# Fitting a minibinder to a bacteriophage lysin domain

A tyrosine flanked by two others on a single loop is the landmark of this site on the target, a bacterial protein containing a bacteriophage lysin domain. Facing it is a minibinder of 67 residues.

Target sequence: MKIDLLKYESYIKMIKNSVGSKMFRNLYLEINGKKIDATQNGKYSCAFFVSNVLLIWGLISEGHASVLSTIRDMEKSGWKKIAPDRAKAGDVIVWDKEKSSDKSYYYSREHYHNGFYIGGQKAISNSSNGKGVPIIHHWTYNNRRNIVAIYRYSKFK

Starting binder: MTEEEKMEYIADYMRKIAHPPLSELGEKAREFLEFLKKAKEEGLLPKEITEESIAEHVIEFVRYFFN

Co-folded model of the target and the binder:
Amino acid sequence: MKIDLLKYESYIKMIKNSVGSKMFRNLYLEINGKKIDATQNGKYSCAFFVSNVLLIWGLISEGHASVLSTIRDMEKSGWKKIAPDRAKAGDVIVWDKEKSSDKSYYYSREHYHNGFYIGGQKAISNSSNGKGVPIIHHWTYNNRRNIVAIYRYSKFK
Amino acid sequence: MTEEEKMEYIADYMRKIAHPPLSELGEKAREFLEFLKKAKEEGLLPKEITEESIAEHVIEFVRYFFN
């Protein structure tokens, strides 16, 4: 009798079950005695969502709040770039930068976005619009946002 | 240095320490604060960044480098 952990299948199920979850909306810092919410009720939670799902399954080394730091950890942890026409469920999508309306004093306000491909030209990513939770949507936002990279974990059984 | 050059000096440092992992987020915010204090001592701080507004600029660093 063999007993195996179905890591990939469990990972996929967790991604799909994340839809509507409030788990990723808030990350608090205290600066000069002032509590701030760094992810602003999910407005800035796309990488926080993706990276912490990856961390739960041991697919990266730690949690992140930034798309770029998540990518660096993924590359060190055995994730490989995949051509977009070869995307499969469980791959991580990186969408191109869009300008933010947020105030910035000294630097670019452009932000990458990331999420999970789930097959069928659909993705799950944390929405900054509405409730600030993971939602299912078309993987290119109906051709409104370019995919600039797709990553796959090389060591799934 | 002109005010614009001072602003770019600060922005260059922010870009160098941006996008830390969660485990380093507090450390990088403190490093930025210390950098601003040092820049003030050296006469390199733009006029827009005052002793009273330093905390707000650290908050902006945290806010705008998450994506």

Binding was never measured, and every structure and outcome here comes from computational prediction.

At the start, the binder's first helix lays M7 and M14 against that tyrosine, target Y106. On helix 2, L22 nestles among target L27, F48 and A65, while helix 3 runs along target L29, I31, I36 and A38. Each variant is built on the template, the best design so far, and compared with it. Residues belong to the binder unless marked as the target's.

## E48T + Y64F

What happens when a loop glutamate becomes threonine and a helix 3 tyrosine loses its hydroxyl?

Result: The ranking hardly moves, and the template stays. T48 gives up the glutamate's contact with target Y105, while F64 remains against target Y107 and also meets target D102 and R109. The loss and the gain may cancel, or both may be unimportant.

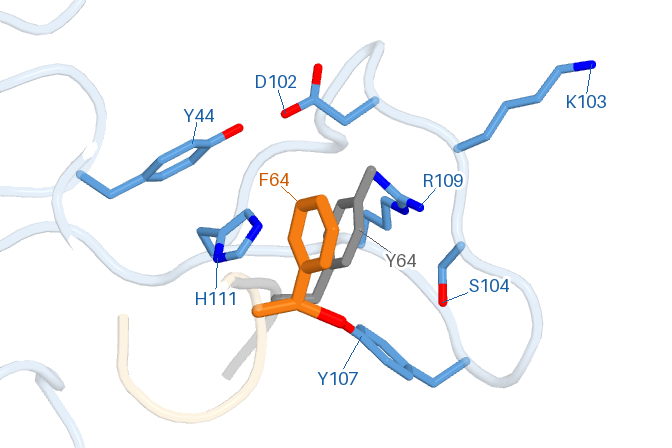
Y64F is shown with the old side chain in gray, the new in orange, and target residues including D102, Y107 and R109 in blue. Dashes in these pictures mark polar contacts in a single prediction; some don't hold up in repeat predictions, and the text doesn't count them.

## E8Q + R63Y

How does the binder fare with two charges removed, one on helix 1 and one on helix 3?

Result: It ranks better, and both substitutions enter the template. R63 only grazes target Q40 and Y44, whereas Y63 rests on target I36 and Q40. Neither residue at position 8 holds a steady contact. An aromatic ring covering nonpolar surface is a plausible explanation, though R63Y is not tested alone.

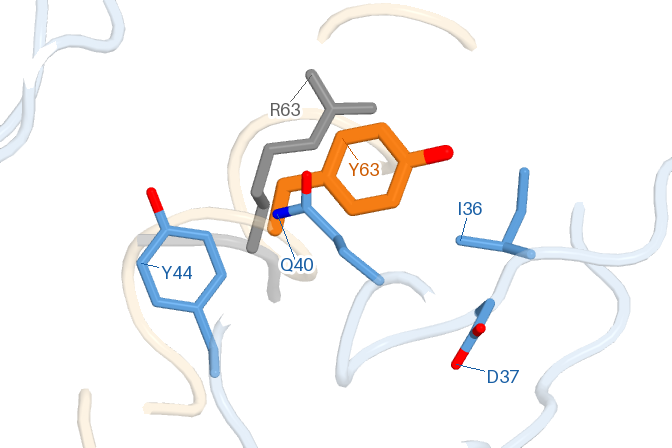
R63Y is shown with target I36, D37, Q40 and Y44.

## E4D + F61L

What follows from shortening an acid on helix 1 and trading a ring for leucine on helix 3?

Result: Predicted affinity falls, and the pair is dropped. Neither position steadily touches the target before or after, so direct contacts do not explain this. L22 and L25 both leave target L27, which may reflect altered packing within the binder.

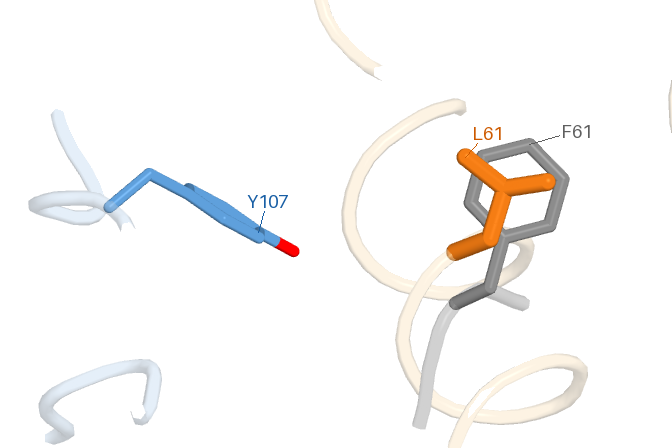
F61L is shown with target Y107.

## E4M + V58L

Does it matter if helix 1 gains a methionine and a helix 3 valine grows into leucine?

Result: The variant ranks worse and is set aside. M4 makes no steady contact, and L58 meets target I31 as the valine does. Neighboring I59, however, moves from target I31 to target K34, so the larger side chain may nudge the helix out of place.

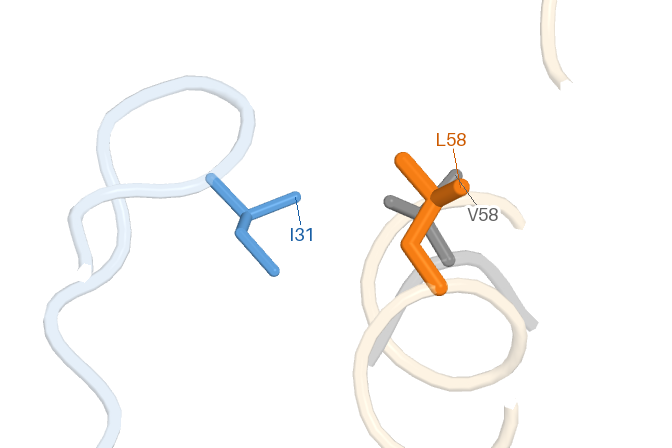
V58L is shown with target I31.

## F65M

What does a flexible methionine do in place of this helix 3 phenylalanine?

Result: Predicted binding is about the same, so F65 stays. The ring's contact with target Y107 disappears, and methionine only brushes target A65 and S66. That contact seems dispensable, or is offset by gains such as L22 meeting target A65.

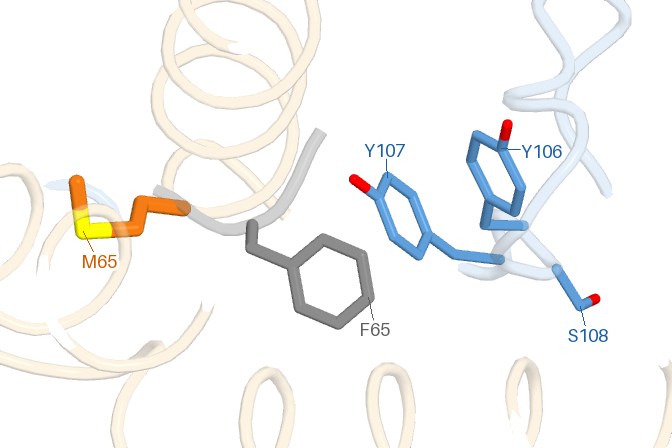
F65M is shown with target Y106, Y107 and S108.

## H19D + N67Q

What is the effect of an aspartate in the loop after helix 1, together with a longer amide at the chain's end?

Result: The pair is predicted to strengthen binding and is carried forward. D19 keeps the histidine's contacts with target S66, L68 and R72, adding a hydrogen bond to target S66 and a salt bridge with target R109. Q67 stays against target Y44 and exchanges a hydrogen bond to the backbone of target A38 for a backbone hydrogen bond with target R109. A negative charge should suit a patch bordered by arginines, although either substitution could contribute.

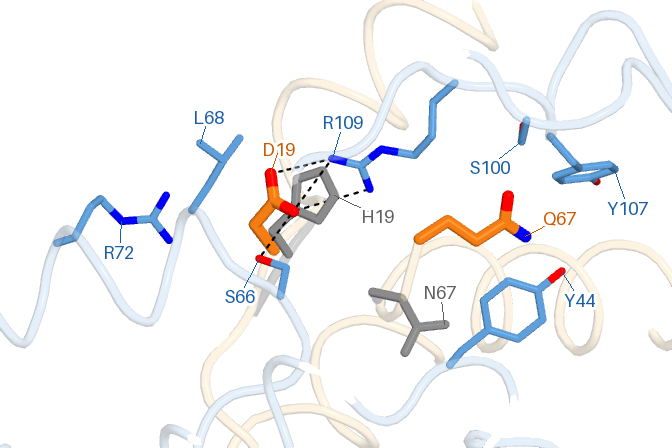
H19D and N67Q are shown with target Y44, S66, L68, R72 and R109.

## M7V + D19E + Y63N

How do a valine on helix 1, a longer loop acid and a small amide on helix 3 work together?

Result: This variant ranks far worse, and the template stands. E19 keeps the charge but loses the hydrogen bond to target S66 and the salt bridge with target R109, suggesting that side chain length matters. N63 only skims target A38 and Q40, which the tyrosine covers. V7 still meets target Y105 and Y106, making the other two substitutions the likelier causes.

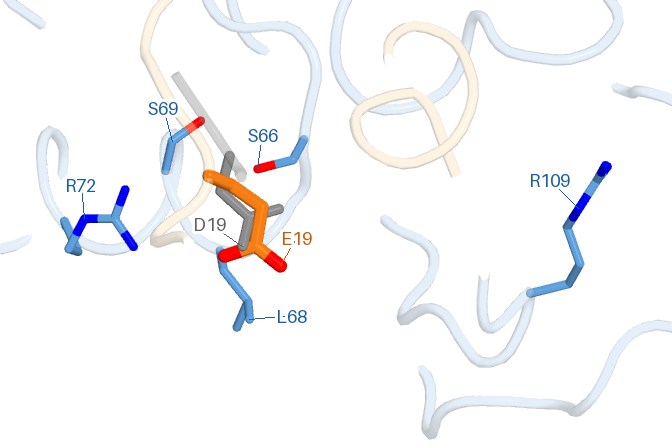
D19E is shown with target S66, L68, R72 and R109.

## D19M + Y64F

What if the loop aspartate and the helix 3 tyrosine at position 64 both turn nonpolar?

Result: Predicted affinity falls sharply, and neither substitution is kept. M19 still lies against target S66 and L68 but cannot reproduce the carboxylate's hydrogen bond or salt bridge. F64 loses contact with target Y107 and the backbone hydrogen bond to target R109. Since Q67 also loses its bond to that arginine, the cost may come from dismantling the polar network around it.

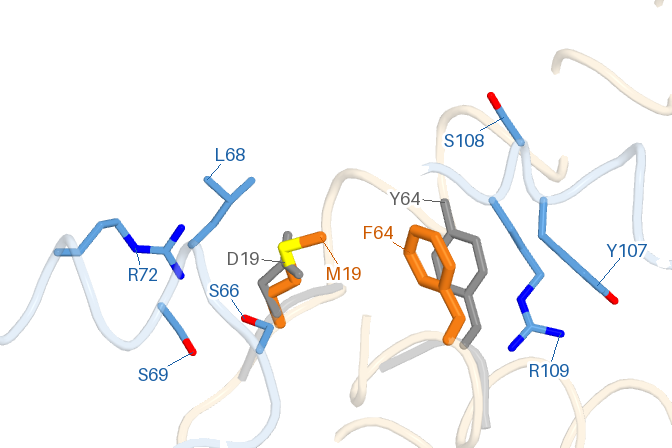
D19M and Y64F are shown with target S66, L68, Y107 and R109.

## E60G

How does the design respond when a helix 3 glutamate loses its entire side chain?

Result: It ranks about level with the template, which keeps E60. Glycine retains little of the glutamate's contact with target Y107. That contact appears to count for little, perhaps because H57 and Y64 also touch the ring.

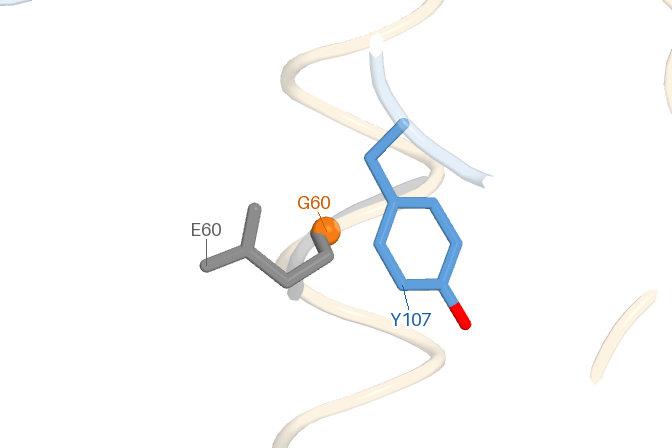
E60G is shown with target Y107.

## D19S

What changes with a small, neutral serine at loop position 19?

Result: By the model, this variant is less likely to bind, so D19 remains. Serine sits loosely near target S66, S69 and R72, without the aspartate's hydrogen bonds or its salt bridge to target R109. As a lone substitution, it shows that the aspartate itself contributes to the prediction: being small and polar is not enough.

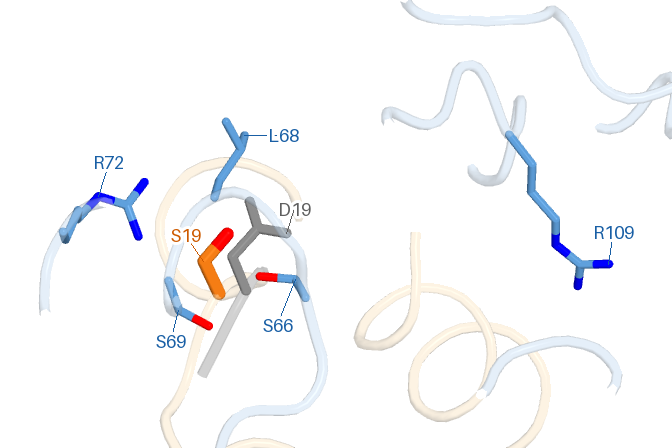
D19S is shown with target S66, S69, R72 and R109.

## P20G + H57Q + Y63R

What comes of a loop glycine combined with a glutamine and the original arginine on helix 3?

Result: The combination is predicted to impair binding and is discarded. G20 gains a backbone hydrogen bond to target S69. Q57 rests on target Y105 and Y106 but lacks the histidine's hydrogen bonds to target Y107, and R63 keeps target Q40 while losing target A38. These losses, or a floppier loop, may outweigh the gain.

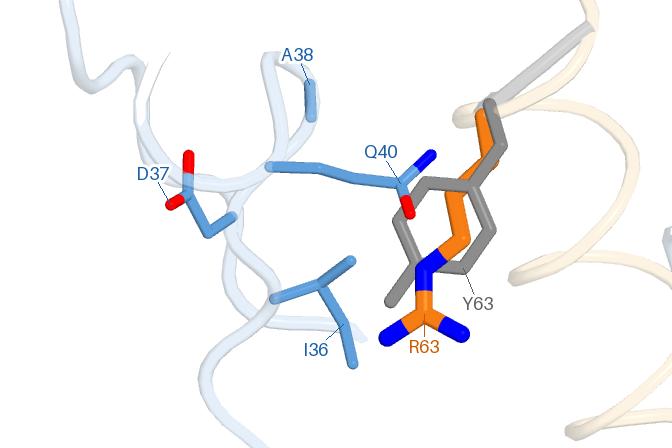
Y63R is shown with target I36, A38 and Q40.

## D19Y + F66H

Where does a variant rank with tyrosine in the loop and histidine at the end of helix 3?

Result: It ranks worse, leaving the template unchanged. Y19 touches target S66 and L68 but, like the other replacements for aspartate, forms no salt bridge with target R109. H66 gains hydrogen bonds with the backbone of target A38 and S66 while losing target L27 and T39. The new bonds apparently do not repay the combined losses.

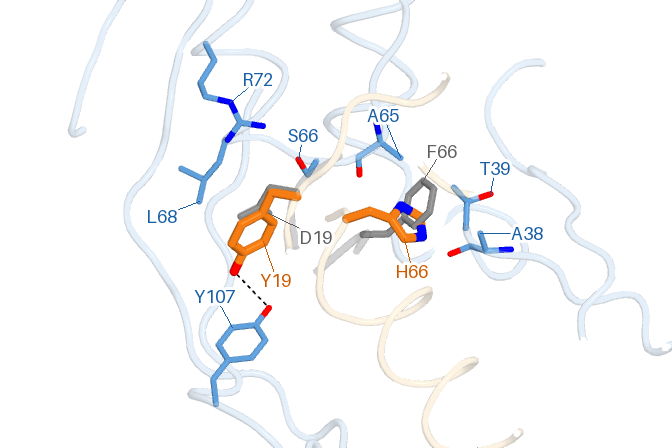
D19Y and F66H are shown with target A38, T39, A65, S66 and R72.

## F66V

What happens when that same phenylalanine shrinks to valine, with nothing else altered?

Result: Predicted affinity holds about steady, and F66 is retained. Valine keeps target A38 and A65 and picks up target Y44, while letting go of target L27 and T39. A smaller nonpolar side chain seems sufficient here.

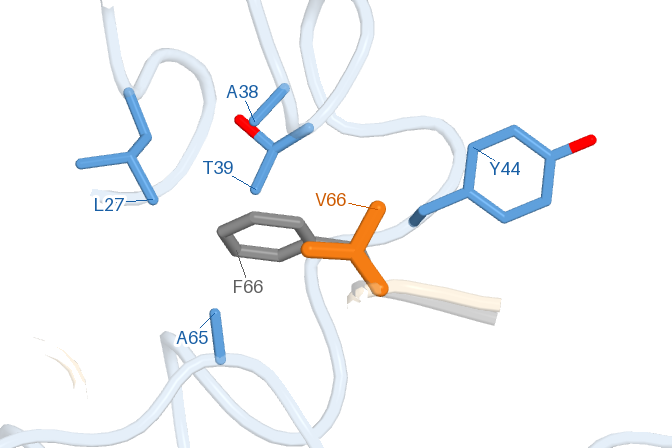
F66V is shown with target L27, A38, T39, Y44 and A65.

## E48K + E60P

How do a charge reversal in a loop and a proline within helix 3 affect the design?

Result: They are predicted to weaken binding and are not adopted. K48 loses the glutamate's hydrogen bond and packing with target Y106. P60 still touches target Y107, but proline lacks the backbone hydrogen that a helix uses. Distortion could explain why A55 leaves target N32 and V62 leaves target L29, though the two substitutions cannot be separated.

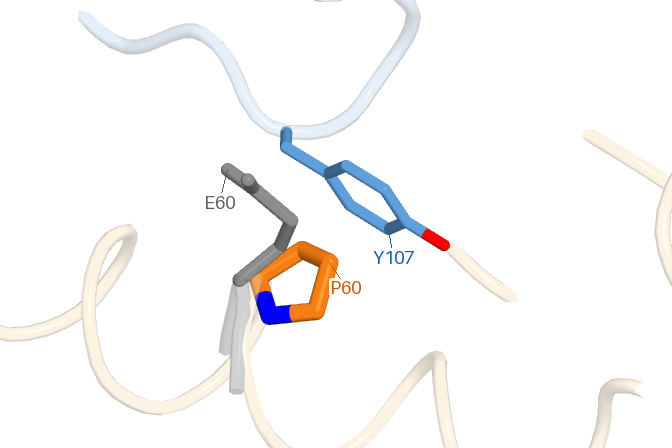
E60P is shown with target Y107.

## G26V + L44K + S53T

What do a valine on helix 2, a loop lysine and a threonine on helix 3 do together?

Result: Predicted affinity rises, and this variant becomes the template. V26 just reaches target L29, while positions 44 and 53 still make no steady contact. Elsewhere, P46 meets target Y106, Q67 meets target H111, and E60 forms a salt bridge with target K103. The benefit may be indirect, for example through a stiffer helix 2, but the contacts do not identify its source.

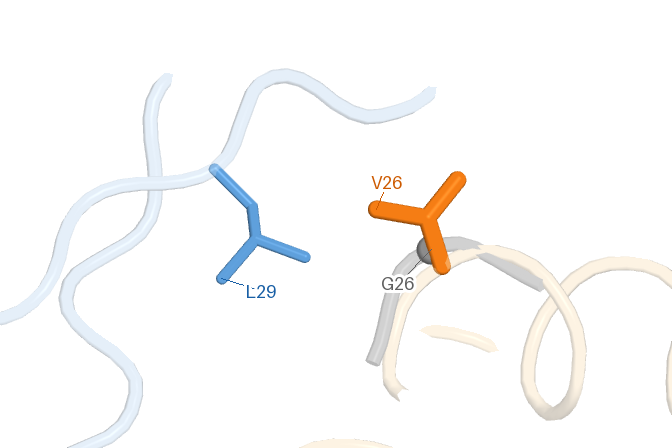
G26V is shown with target L29.

## M14I

What difference does a branched isoleucine make in place of methionine on helix 1?

Result: The substitution is predicted to improve binding and joins the template. Both side chains lie against target Y106 and Y107. With isoleucine, nearby A11 also settles on target Y105 and R15 hydrogen bonds to that residue's backbone, although P46 leaves target Y106. The less flexible side chain may seat the helix more snugly on the tyrosine loop.

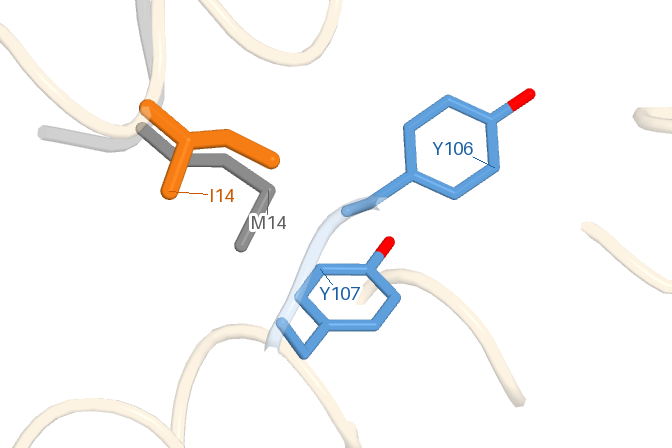
M14I is shown with target Y106 and Y107.

## A18Q

What if the loop alanine beside D19 is extended to glutamine?

Result: The ranking is essentially unchanged, and A18 stays. Glutamine leans on target R72, which alanine scarcely reaches. The added contact seems to bring little, perhaps because ordering two flexible side chains has its own cost.

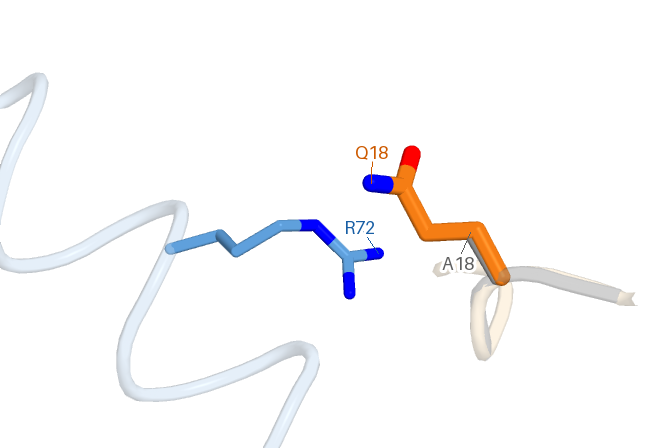
A18Q is shown with target R72.

## F65Y

How much does one hydroxyl on this helix 3 ring matter?

Result: The model makes this variant far less likely to bind, so F65 is kept. Either ring only grazes target A65 and S66, so the position's own contacts explain little. On helix 1, however, Q8, A11 and R15 all lose their hold on target Y105. As methionine is tolerated here in an earlier template, the hydroxyl may disturb nonpolar packing that positions the helices.

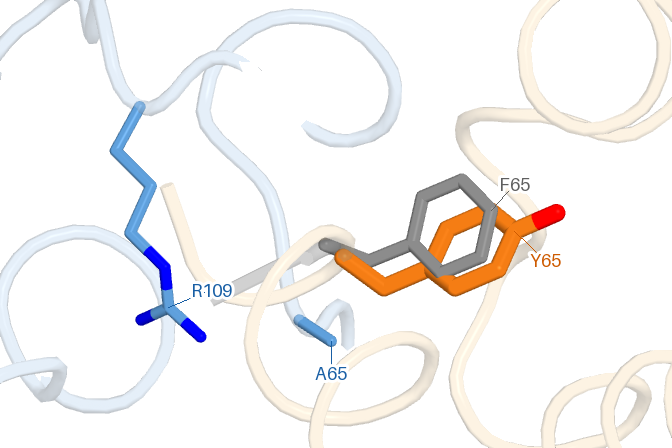
F65Y is shown with target A65 and R109.

## V58A + Y64F + F66Y

What follows when helix 3 has a valine trimmed, one hydroxyl removed and another added?

Result: The variant ranks far worse and is not carried forward. A58 hardly reaches target I31, F64 loses its packing and backbone hydrogen bond with target R109, and Y66 leaves target L27 and T39. A11 and R15 also part from target Y105. With losses so widespread, no single substitution can take the blame.

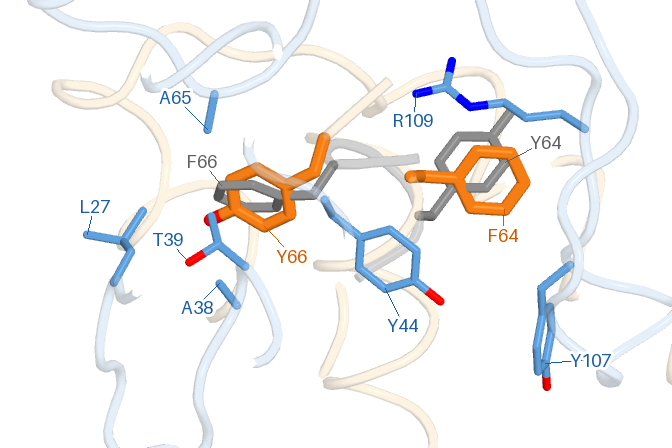
F66Y and Y64F are shown with target L27, A38, T39, Y107 and R109.

## The final design

The best design is the M14I variant, which carries E8Q + M14I + H19D + G26V + L44K + S53T + R63Y + N67Q. It ranks far better than the start, and its interface is predicted with confidence.

Final binder: MTEEEKMQYIADYIRKIADPPLSELVEKAREFLEFLKKAKEEGKLPKEITEETIAEHVIEFVYYFFQ

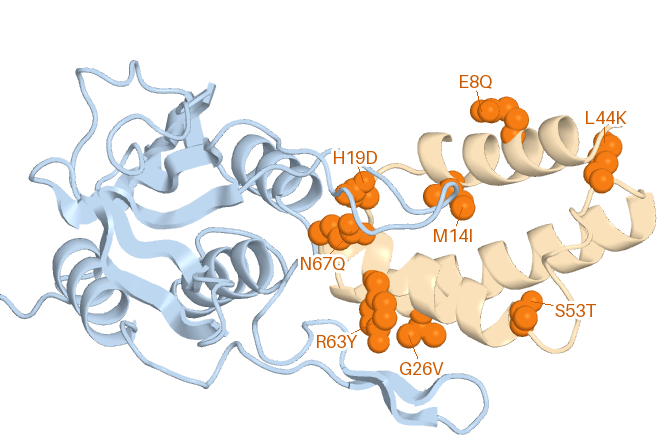
The whole final complex is shown with the target in pale blue, the binder in pale orange and the side chains that differ from the start as orange spheres.

## What this target wants from a binder

The predictions favor aspartate at binder position 19, where a short acid reaches both target S66 and target R109. Serine ranks worse on its own, as do combinations containing glutamate, methionine or tyrosine there.

Against the target's Y105, Y106 and Y107, they favor nonpolar side chains on helix 1, notably isoleucine at 14, accompanied by hydrogen bonds from Q8, R15, E48 and H57. L22, V58, I59 and V62 cover the target's other nonpolar surfaces. The best design also has tyrosines at 63 and 64 and glutamine at 67, although these positions are only varied in combinations. Position 66 accepts phenylalanine or valine and position 65 phenylalanine or methionine, while glutamine at 18 or glycine at 60 changes little.

The predictions argue most directly against tyrosine at 65 and against giving up D19. With less certainty, they disfavor proline within helix 3, resizing V58 or F61, and polar rings at 66.